A binder for this site has to fit a surface of strands and loops where oily side chains sit among histidines, acidic residues and polar backbone groups. The chemical problem is to cover the oily parts without leaving the polar ones buried and unpartnered. The target is UPF0301 protein F2799_07355 from Actinomycetes bacterium, possibly just one domain of it, and the binder is a helical minibinder of 69 residues.

Target sequence: MDSMRGQLLIASPAILDPNFRRAVILIGHHDEQGALGVVINRPAGTSVADAAPPVAEMIGDGELHLGGPVMPEAVVIVAEFQRPEDAAILAFDNVGVLATDTPAEQVGEKTTRIRAFAGHAGWSAGQLDEEMERADWVVTPANADTVFADDLEKLWATVLTQLGGSYELLARMPDDPSLN

Starting binder: MSFFDLYKKNKAFLKLMLDSMRQFLELLIEENKEKGEELKEKYKDVKSYSDEEKVEAMMEVYEAYQEAQ

Backbone model:
């Protein structure tokens, strides 16, 4: 299977797992040994300064986001870099992971947009490939405006609507009826 | 434990794992200073370890943090 690196995975409406229901996930790395990503549309409900003060000292305060269920106590910093070579893990174009040991005085010159994620999503060897065969995910190339979007509540529906066609109808499907 | 197995086979994942390990050491120091400082000193040169040894260090730090909760 081709690498999903730099793609968005958009959860099918049938996914009810609370970790991934209506999730939009940026894939930062994918190869034969597995995949790594962050959920980009889940605000944590707290600031970076409150939850991870050393990170706020490094990158400034802002909204913390929930990146996924793996190691939720550790922050993954996603940034839009001036130079893609400065990314510790390059997802696409000039967007990737900023190392948390980057000197704070270098962050502003290295990055133009930045977002902090508590935890991440991981897939073992072959797992994402199997999920793709089950049609669990709609896949589309990522772009920086989507990764750093402000209106996270609508992001899932927005990215599906932008794909058009049957995906626009999918975007209008109601949430799990059991929630009503 | 299967995501640690993933990490020992891929250098990009190892970078994220080591970055997370630094964060878990600081969290552990806040919860159990003696254990946190012990593991921080034990693994001060972890970047020079083999990939498998890096993963084992991470597992020990992560498990120690979980136990300190």
């Amino acid at each position: 299977m081709d690498s999903m690196r730099g793609q968005l995975l958009i959860a099918s409406p049938a996914i009810l797992d609370p970790n991934f229901r209506r999730a939009v996930i940026l894939i930062g790395h994918h190869d034969e040994q597995g995949a790594l990503g962050v959920v980009i549309n889940r605000p944590a409900g707290t600031s970076v300064a409150d939850a991870a003060p050393p990170v706020a000292e490094m990158i400034g305060d802002g909204e913390l986001h929930l990146g996924g269920p793996v190691m939720p106590e550790a922050v993954v910093i996603v940034a839009e870099f001036q130079r893609p070579e400065d990314a510790a893990i390059l997802a696409f174009d000039n967007v990737g992971v900023l190392a948390t040991d980057t000197p704070a005085e270098q962050v502003g010159e290295k990055t133009t947009r930045i977002r902090a994620f508590a935890g991440h999503a991981g897939w073992s060897a072959g797992q994402l490939d199997e999920e793709m065969e089950r049609a669990d995910w709609v896949v589309t190339p990522a772009n920086a405006d989507t990764v750093f979007a402000d209106d996270l509540e609508k992001l899932w529906a927005t990215v599906l609507t932008q794909l058009g066609g049957s995906y626009e109808l999918l975007a209008r499907m109601p949430d799990d009826p059991s929630l009503n | 434990m299967s995501f640690f197995d993933l990490y020992k086979k891929n250098k990009a994942f190892l970078k994220l794992m080591l970055d997370s390990m630094r964060q878990f050491l600081e969290l552990l120091i806040e919860e159990n200073k003696e254990k946190g400082e012990e593991l921080k000193e034990k693994y001060k040169d972890v970047k020079s370890y083999s990939d498998e040894e890096k993963v084992e260090a991470m597992m020990e730090v992560y498990e120690a943090y979980q136990e300190a909760q």

All structures and binding effects here are computed, and none has been measured. Every mutation is in the binder, and each variant is compared with the current lead, which at first is the starting design.

Q: What happens when A12R in the first helix is paired with Y62E in the third?

A: Predicted binding is greatly reduced, and the variant cannot be placed reliably on the target. Ala12 rests against target His29, while Tyr62 grazes target Met71. A long, charged arginine may suit the first spot poorly, though losing the tyrosine ring could also matter.

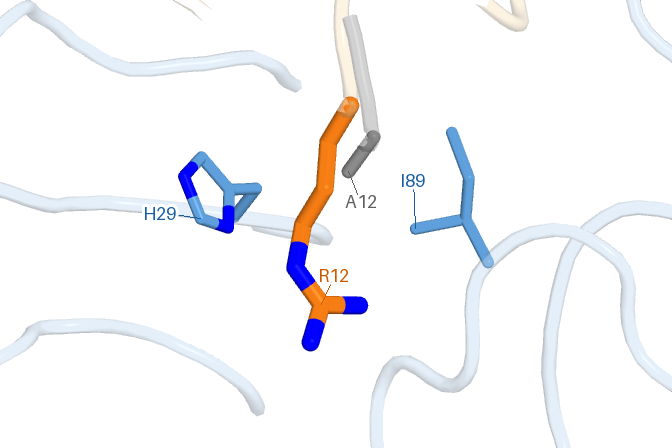
A12R beside target His29 and Ile89, with the old side chain in gray, the new one in orange and target residues in blue. These views use one predicted model apiece and draw its polar contacts as dashes; the text follows the consensus of the predictions, so the two can differ.

Q: How do F13K and L16Y, both in the first helix, fare together?

A: The pair is predicted to be damaging, and the docking becomes uncertain. In the lead, Phe13 covers target Gly34, Ala35 and Leu36, and Leu16 meets target Leu36, Val76 and His120. A charge or a bulky ring could each disturb this largely nonpolar patch.

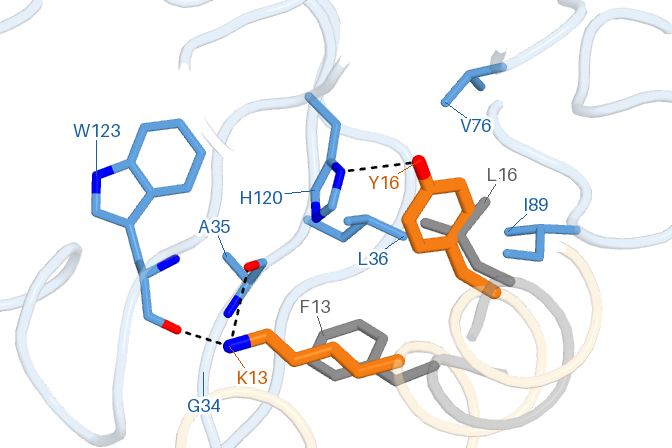
F13K and L16Y among target residues including Gly34, Ala35, Leu36, Val76 and His120.

Q: What about K15R with D19P?

A: This variant is predicted to bind much worse, with no dependable binding geometry. Lys15 only brushes target Ala88, but Asp19 lies against target Ala99 and Thr100 and hydrogen-bonds to the threonine's side chain and backbone. Proline cannot make those bonds and tends to distort the middle of a helix, so it is the likelier cause.

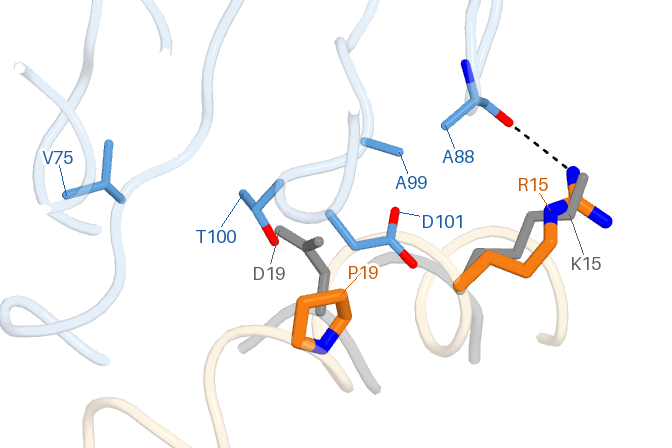
D19P and K15R near target Ala88, Ala99, Thr100 and Asp101.

Q: What do F3L and Y7F do in the binder's N-terminal loop?

A: Together they are predicted to be harmful. Phe3 contacts target Val70 and Met71, whereas leucine keeps only Val70. Phenylalanine lacks the hydroxyl of Tyr7, loses the hydrogen bond to target His120 and merely skims Met71. Either loss could explain the result.

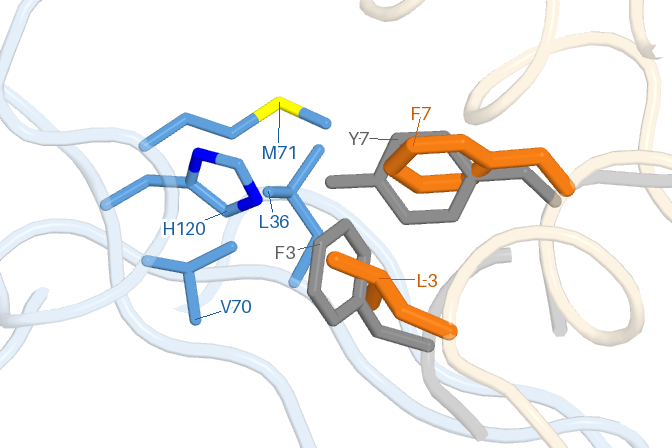
F3L and Y7F with target Leu36, Val70, Met71 and His120.

Q: How does the binder respond to L6Y plus L16F?

A: Predicted binding is reduced, and no clear placement emerges. Leu6, in the loop, lightly contacts target Gln33, Gly34, Ala35 and Trp123. Leu16 again gives way to a ring, which may crowd target Leu36 and His120, although the two mutations cannot be judged separately.

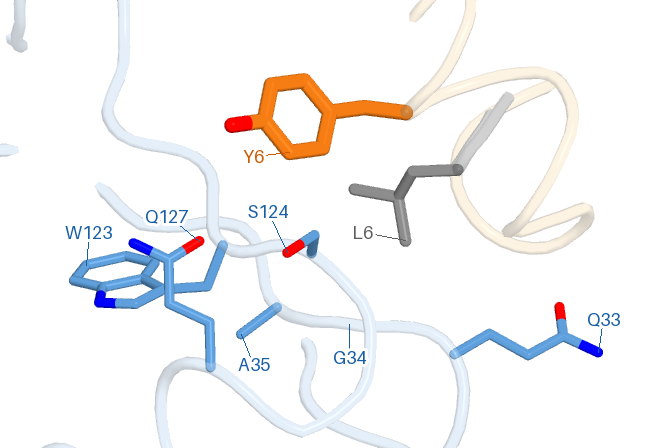
L6Y near target Gln33, Gly34, Ala35 and Trp123.

Q: What is the effect of K47Q in the second helix and M58V in the third?

A: The variant is predicted to bind worse. Lys47 forms a salt bridge with target Asp101, and Met58 leans on target Met71. Neither replacement keeps a lasting contact, presumably because glutamine has no charge and valine has too little reach.

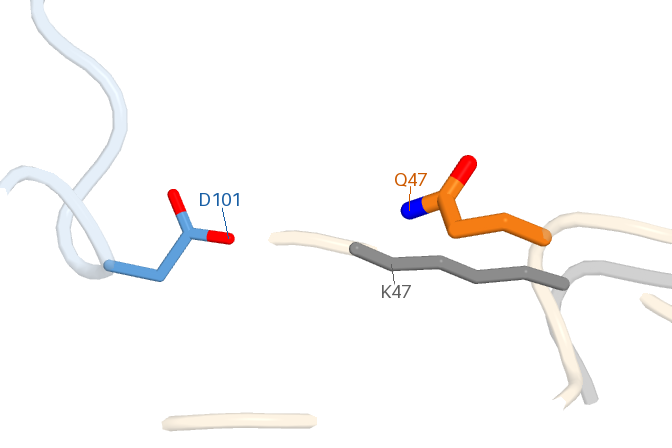
K47Q beside target Asp101.

Q: What does S20L do in the first helix?

A: Predicted binding is improved, and this variant becomes the current lead. Ser20 just reaches target Met71 and Ala74, while leucine extends to Val75 and His120 as well, all lightly. Binder Leu6 gains contact with target Gly122, and binder Leu16 loses target Val76. Leucine plausibly fills spare room and favors the helix more than serine does, but such light contacts do not settle the reason.

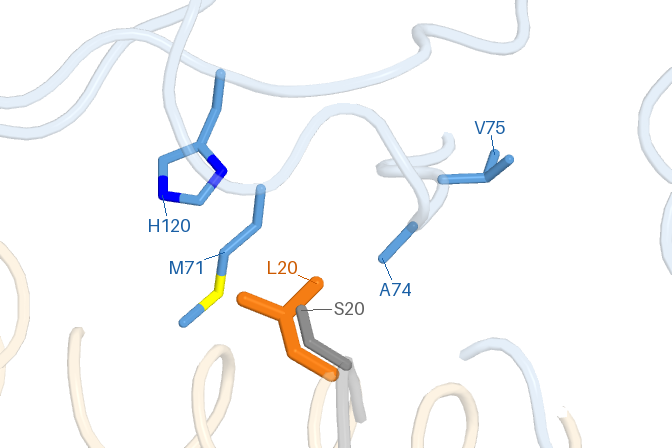
S20L with target Met71, Ala74, Val75 and His120.

Q: How do A12P and K15I perform together?

A: They are predicted to be advantageous, and both join Leu20 in the current lead. Pro12 keeps alanine's contact with target His29 and adds target Ile89. Where lysine hardly met target Ala88, Ile15 sits against both Ala88 and Ile89. The pair probably covers this nonpolar strand better, and proline is more easily accommodated near the start of a helix than in its middle.

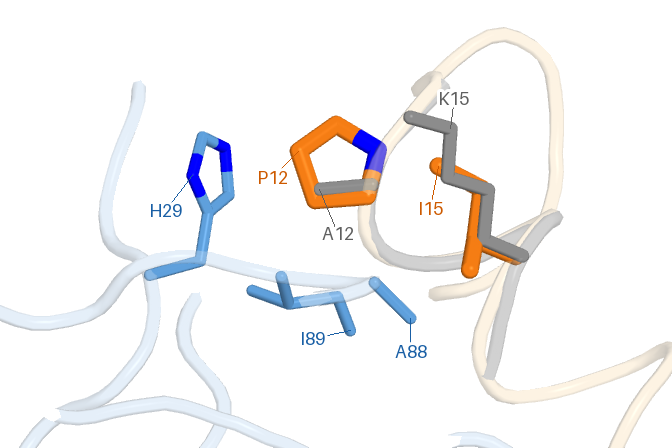
A12P and K15I with target His29, Ala88 and Ile89.

Q: What follows from L16S alone?

A: The mutation is predicted to be severely damaging, leaving the complex poorly defined. Leu16 nestles against target Leu36 and His120, and a small, polar serine would probably leave a gap there.

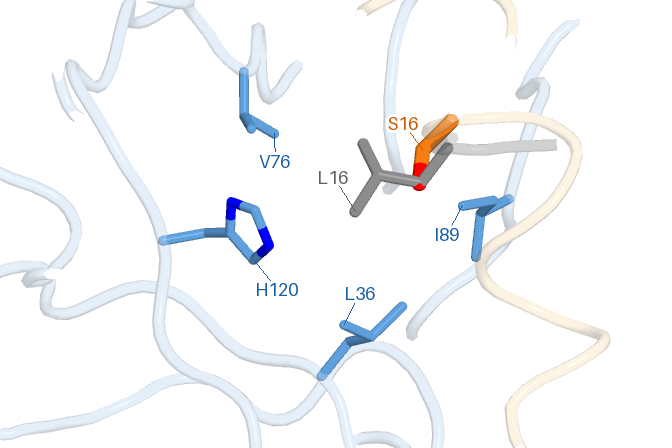
L16S, laid onto the earlier design's pose, with target Leu36, Val76, Ile89 and His120.

Q: And L16F combined with L27V?

A: Predicted binding is sharply reduced, without a trustworthy model of the complex. Leu27, farther along the first helix, rests on target Glu73, and shortening it may contribute. Still, every variant with a ring or serine at position 16 has lost ground, suggesting that the space by target Leu36 and His120 fits leucine closely.

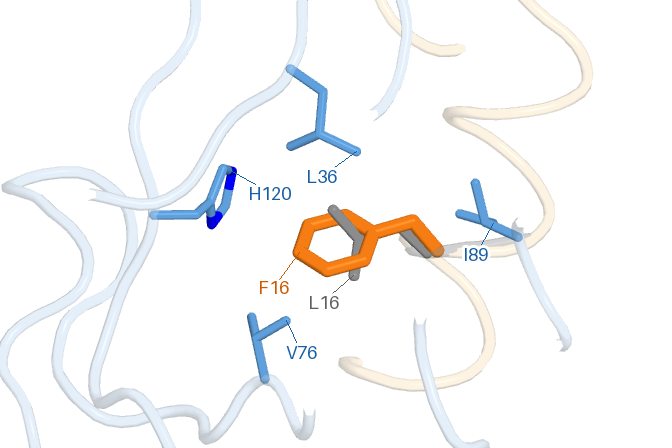
L16F with target Leu36, Val76, Ile89 and His120.

Q: What comes of F24I in the first helix?

A: It is predicted to be harmful. Phe24 lies against the target loop at Met71, Glu73 and Ala74, and isoleucine only skims these residues. Binder Leu20 settles closer to Met71 and Ala74, and binder Tyr62 gains a hydrogen bond to Glu73, but these apparently do not make up for the broad ring.

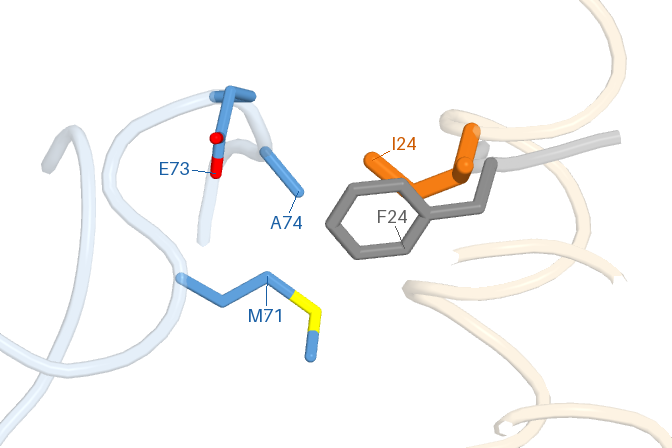
F24I with target Met71, Glu73 and Ala74.

Q: How does D19Q fare alongside R22N?

A: This variant is predicted to bind far worse. Gln19 still contacts target Ala99 and Thr100 but loses aspartate's hydrogen bonds. Asn22 has no steady partner, whereas Arg22, a helical turn from Asp19, forms a salt bridge with target Asp101. Binder Ile15 also loses target Ala88, while some contacts are gained elsewhere. Removing the like charges of Asp19 and target Asp101 evidently does not offset the losses.

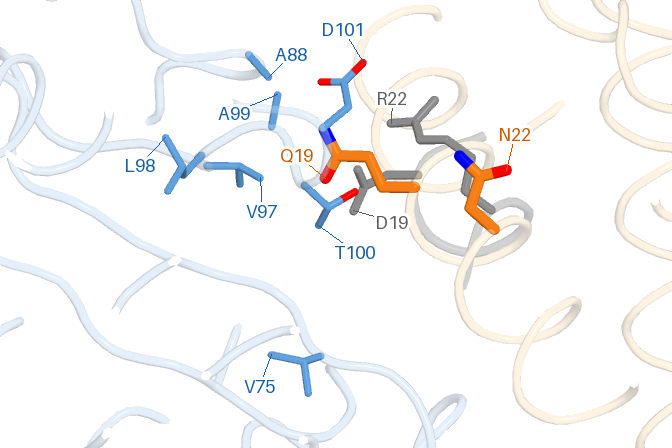
D19Q and R22N near target residues including Ala99, Thr100 and Asp101.

Q: What does F24M do?

A: Predicted binding is greatly reduced. Of the ring's partners, methionine retains only a glancing contact with target Glu73. Binder Leu20 again moves in on target Met71 and Ala74, and binder Arg22 trades its salt bridge for a hydrogen bond to the backbone of target Thr100. A flexible chain seems a poor substitute for a flat ring here.

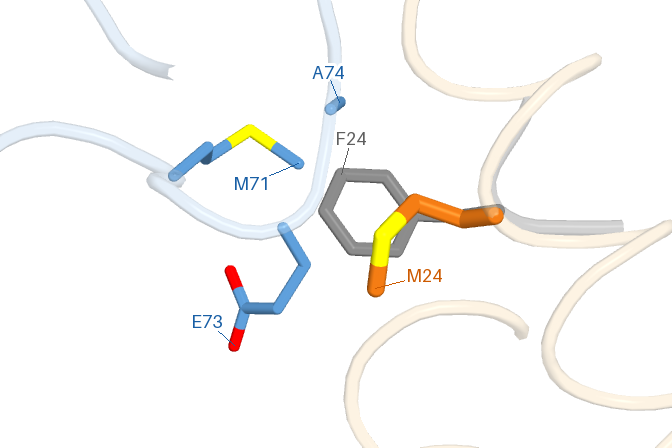
F24M with target Met71, Glu73 and Ala74.

Q: What is the result of Q23L in the first helix?

A: It is predicted to be very harmful, and the binder's position becomes doubtful. Gln23 lies against target Ala74 and Val75 and hydrogen-bonds to the Val75 backbone. Leucine cannot make that bond and may leave the backbone group unpartnered.

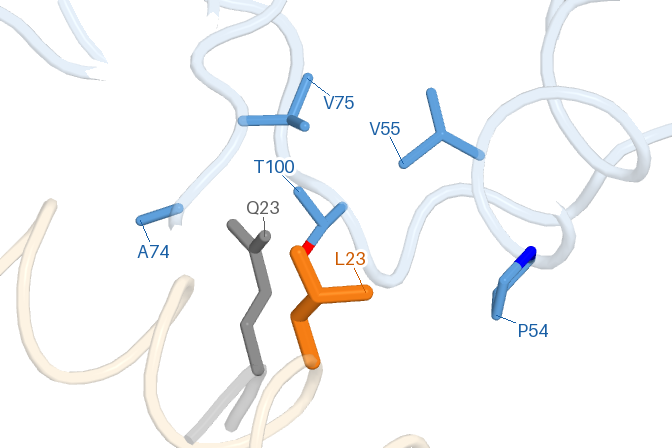
Q23L near target residues including Ala74, Val75 and Thr100.

Q: And Q23M?

A: This too is predicted to bind much worse, with no convincing docking. Methionine resembles glutamine in length and flexibility but lacks its amide. Taken with the leucine result, this suggests that the hydrogen bond to target Val75 matters beyond simply filling the space.

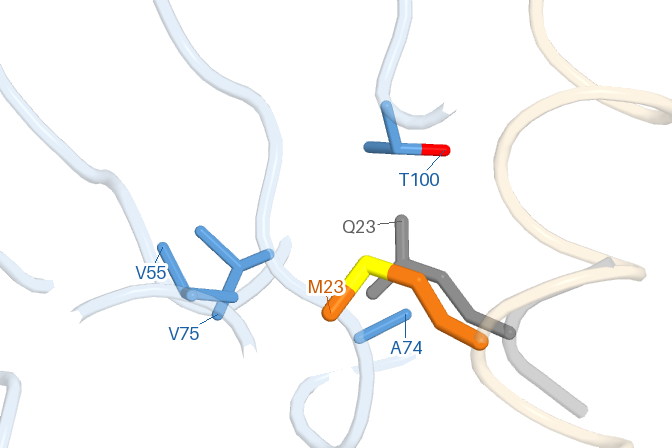
Q23M with target Val55, Ala74, Val75 and Thr100.

Q: What happens with D5S in the N-terminal loop and F24Y?

A: The pair is predicted to be helpful, and both mutations enter the current lead. Tyr24 keeps the ring's contacts with target Met71, Glu73 and Ala74 and adds hydrogen bonds to Glu73 and the Met71 backbone. Binder Leu20 gains closer contact with Met71, while binder Met58 loses it. Position 5 has no steady partner before or after, so the hydroxyl of Tyr24 is the likely source of the gain, though it is not tested alone.

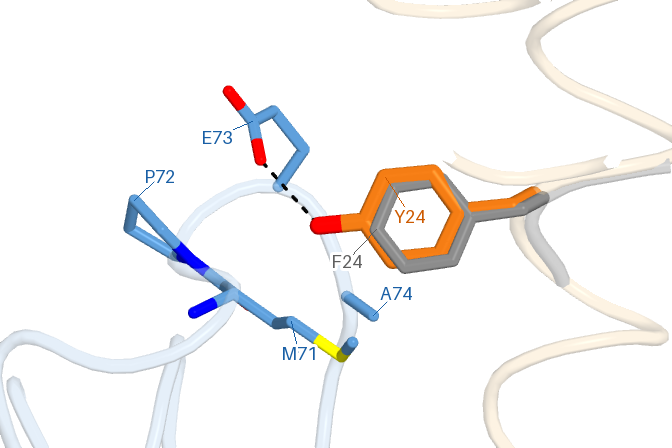
F24Y with target Met71, Pro72, Glu73 and Ala74.

Q: What about D19V with Y62F?

A: The combination is predicted to be highly damaging, and the binding arrangement is left unresolved. Valine cannot replace the hydrogen bonds from Asp19 to target Thr100. Tyr62, which now rests on target Met71, loses its hydroxyl. All the Asp19 replacements point to the importance of those bonds, but each comes with a second mutation.

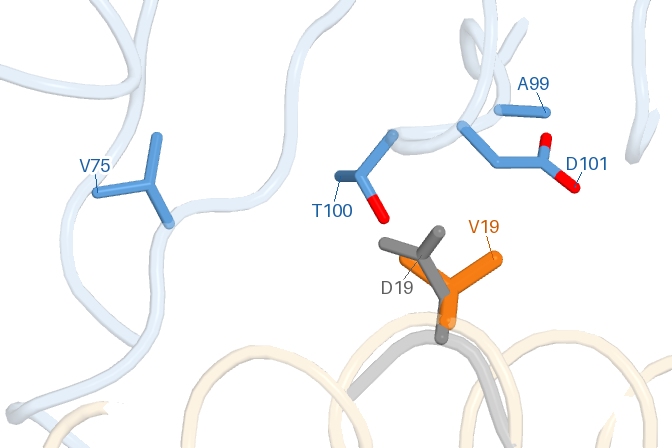
D19V with target Val75, Ala99, Thr100 and Asp101.

Q: What does P12I do?

A: Predicted binding is essentially unchanged, so the current lead keeps proline. Isoleucine contacts the same target residues, His29 and Ile89. In the binder's loop, Phe4 gains contact with target Met71, and Tyr7 and Asn10 hydrogen-bond to target His120 and Asp31, without a clear net benefit. Position 12 seems to accept either nonpolar shape.

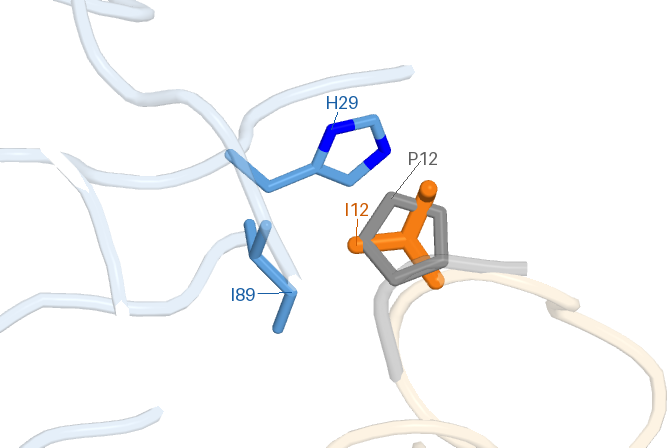
P12I with target His29 and Ile89.

The best design overall carries D5S, A12P, K15I, S20L and F24Y. It is predicted to bind far better than the starting design, and its interface is modelled with confidence.

Final binder: MSFFSLYKKNKPFLILMLDLMRQYLELLIEENKEKGEELKEKYKDVKSYSDEEKVEAMMEVYEAYQEAQ

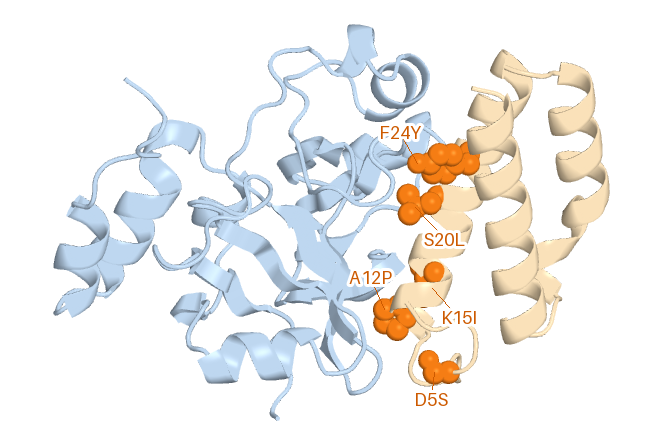
The whole final complex, with the target in pale blue, the binder in pale orange and side chains that differ from the start as orange spheres.

The predictions favor a binder whose first helix carries most of the interface. Toward its start, they favor nonpolar side chains: proline or isoleucine at 12 and isoleucine at 15 against target Ile89, phenylalanine at 13 over target Gly34 to Leu36, and leucine at 16 against target Leu36 and His120. Leucine at 20 extends this surface to target Met71.

Farther along, they favor specific polar partners: Asp19 for target Thr100, Gln23 for the backbone of target Val75, and Tyr24, with both ring and hydroxyl, for the target loop from Met71 to Ala74. Binder Arg22 and Lys47 supply positive charge beside target Asp101, while binder Leu27, Tyr62 and Tyr65 flank target Met71 and Glu73.

The clearest changes to avoid are serine at 16, nonpolar replacements for Gln23 and loss of the ring at 24. On the weaker evidence of paired mutations, the predictions also disfavor rings at 16, positive charge at 12 or 13, replacing Asp19, and neutralizing Arg22 or Lys47.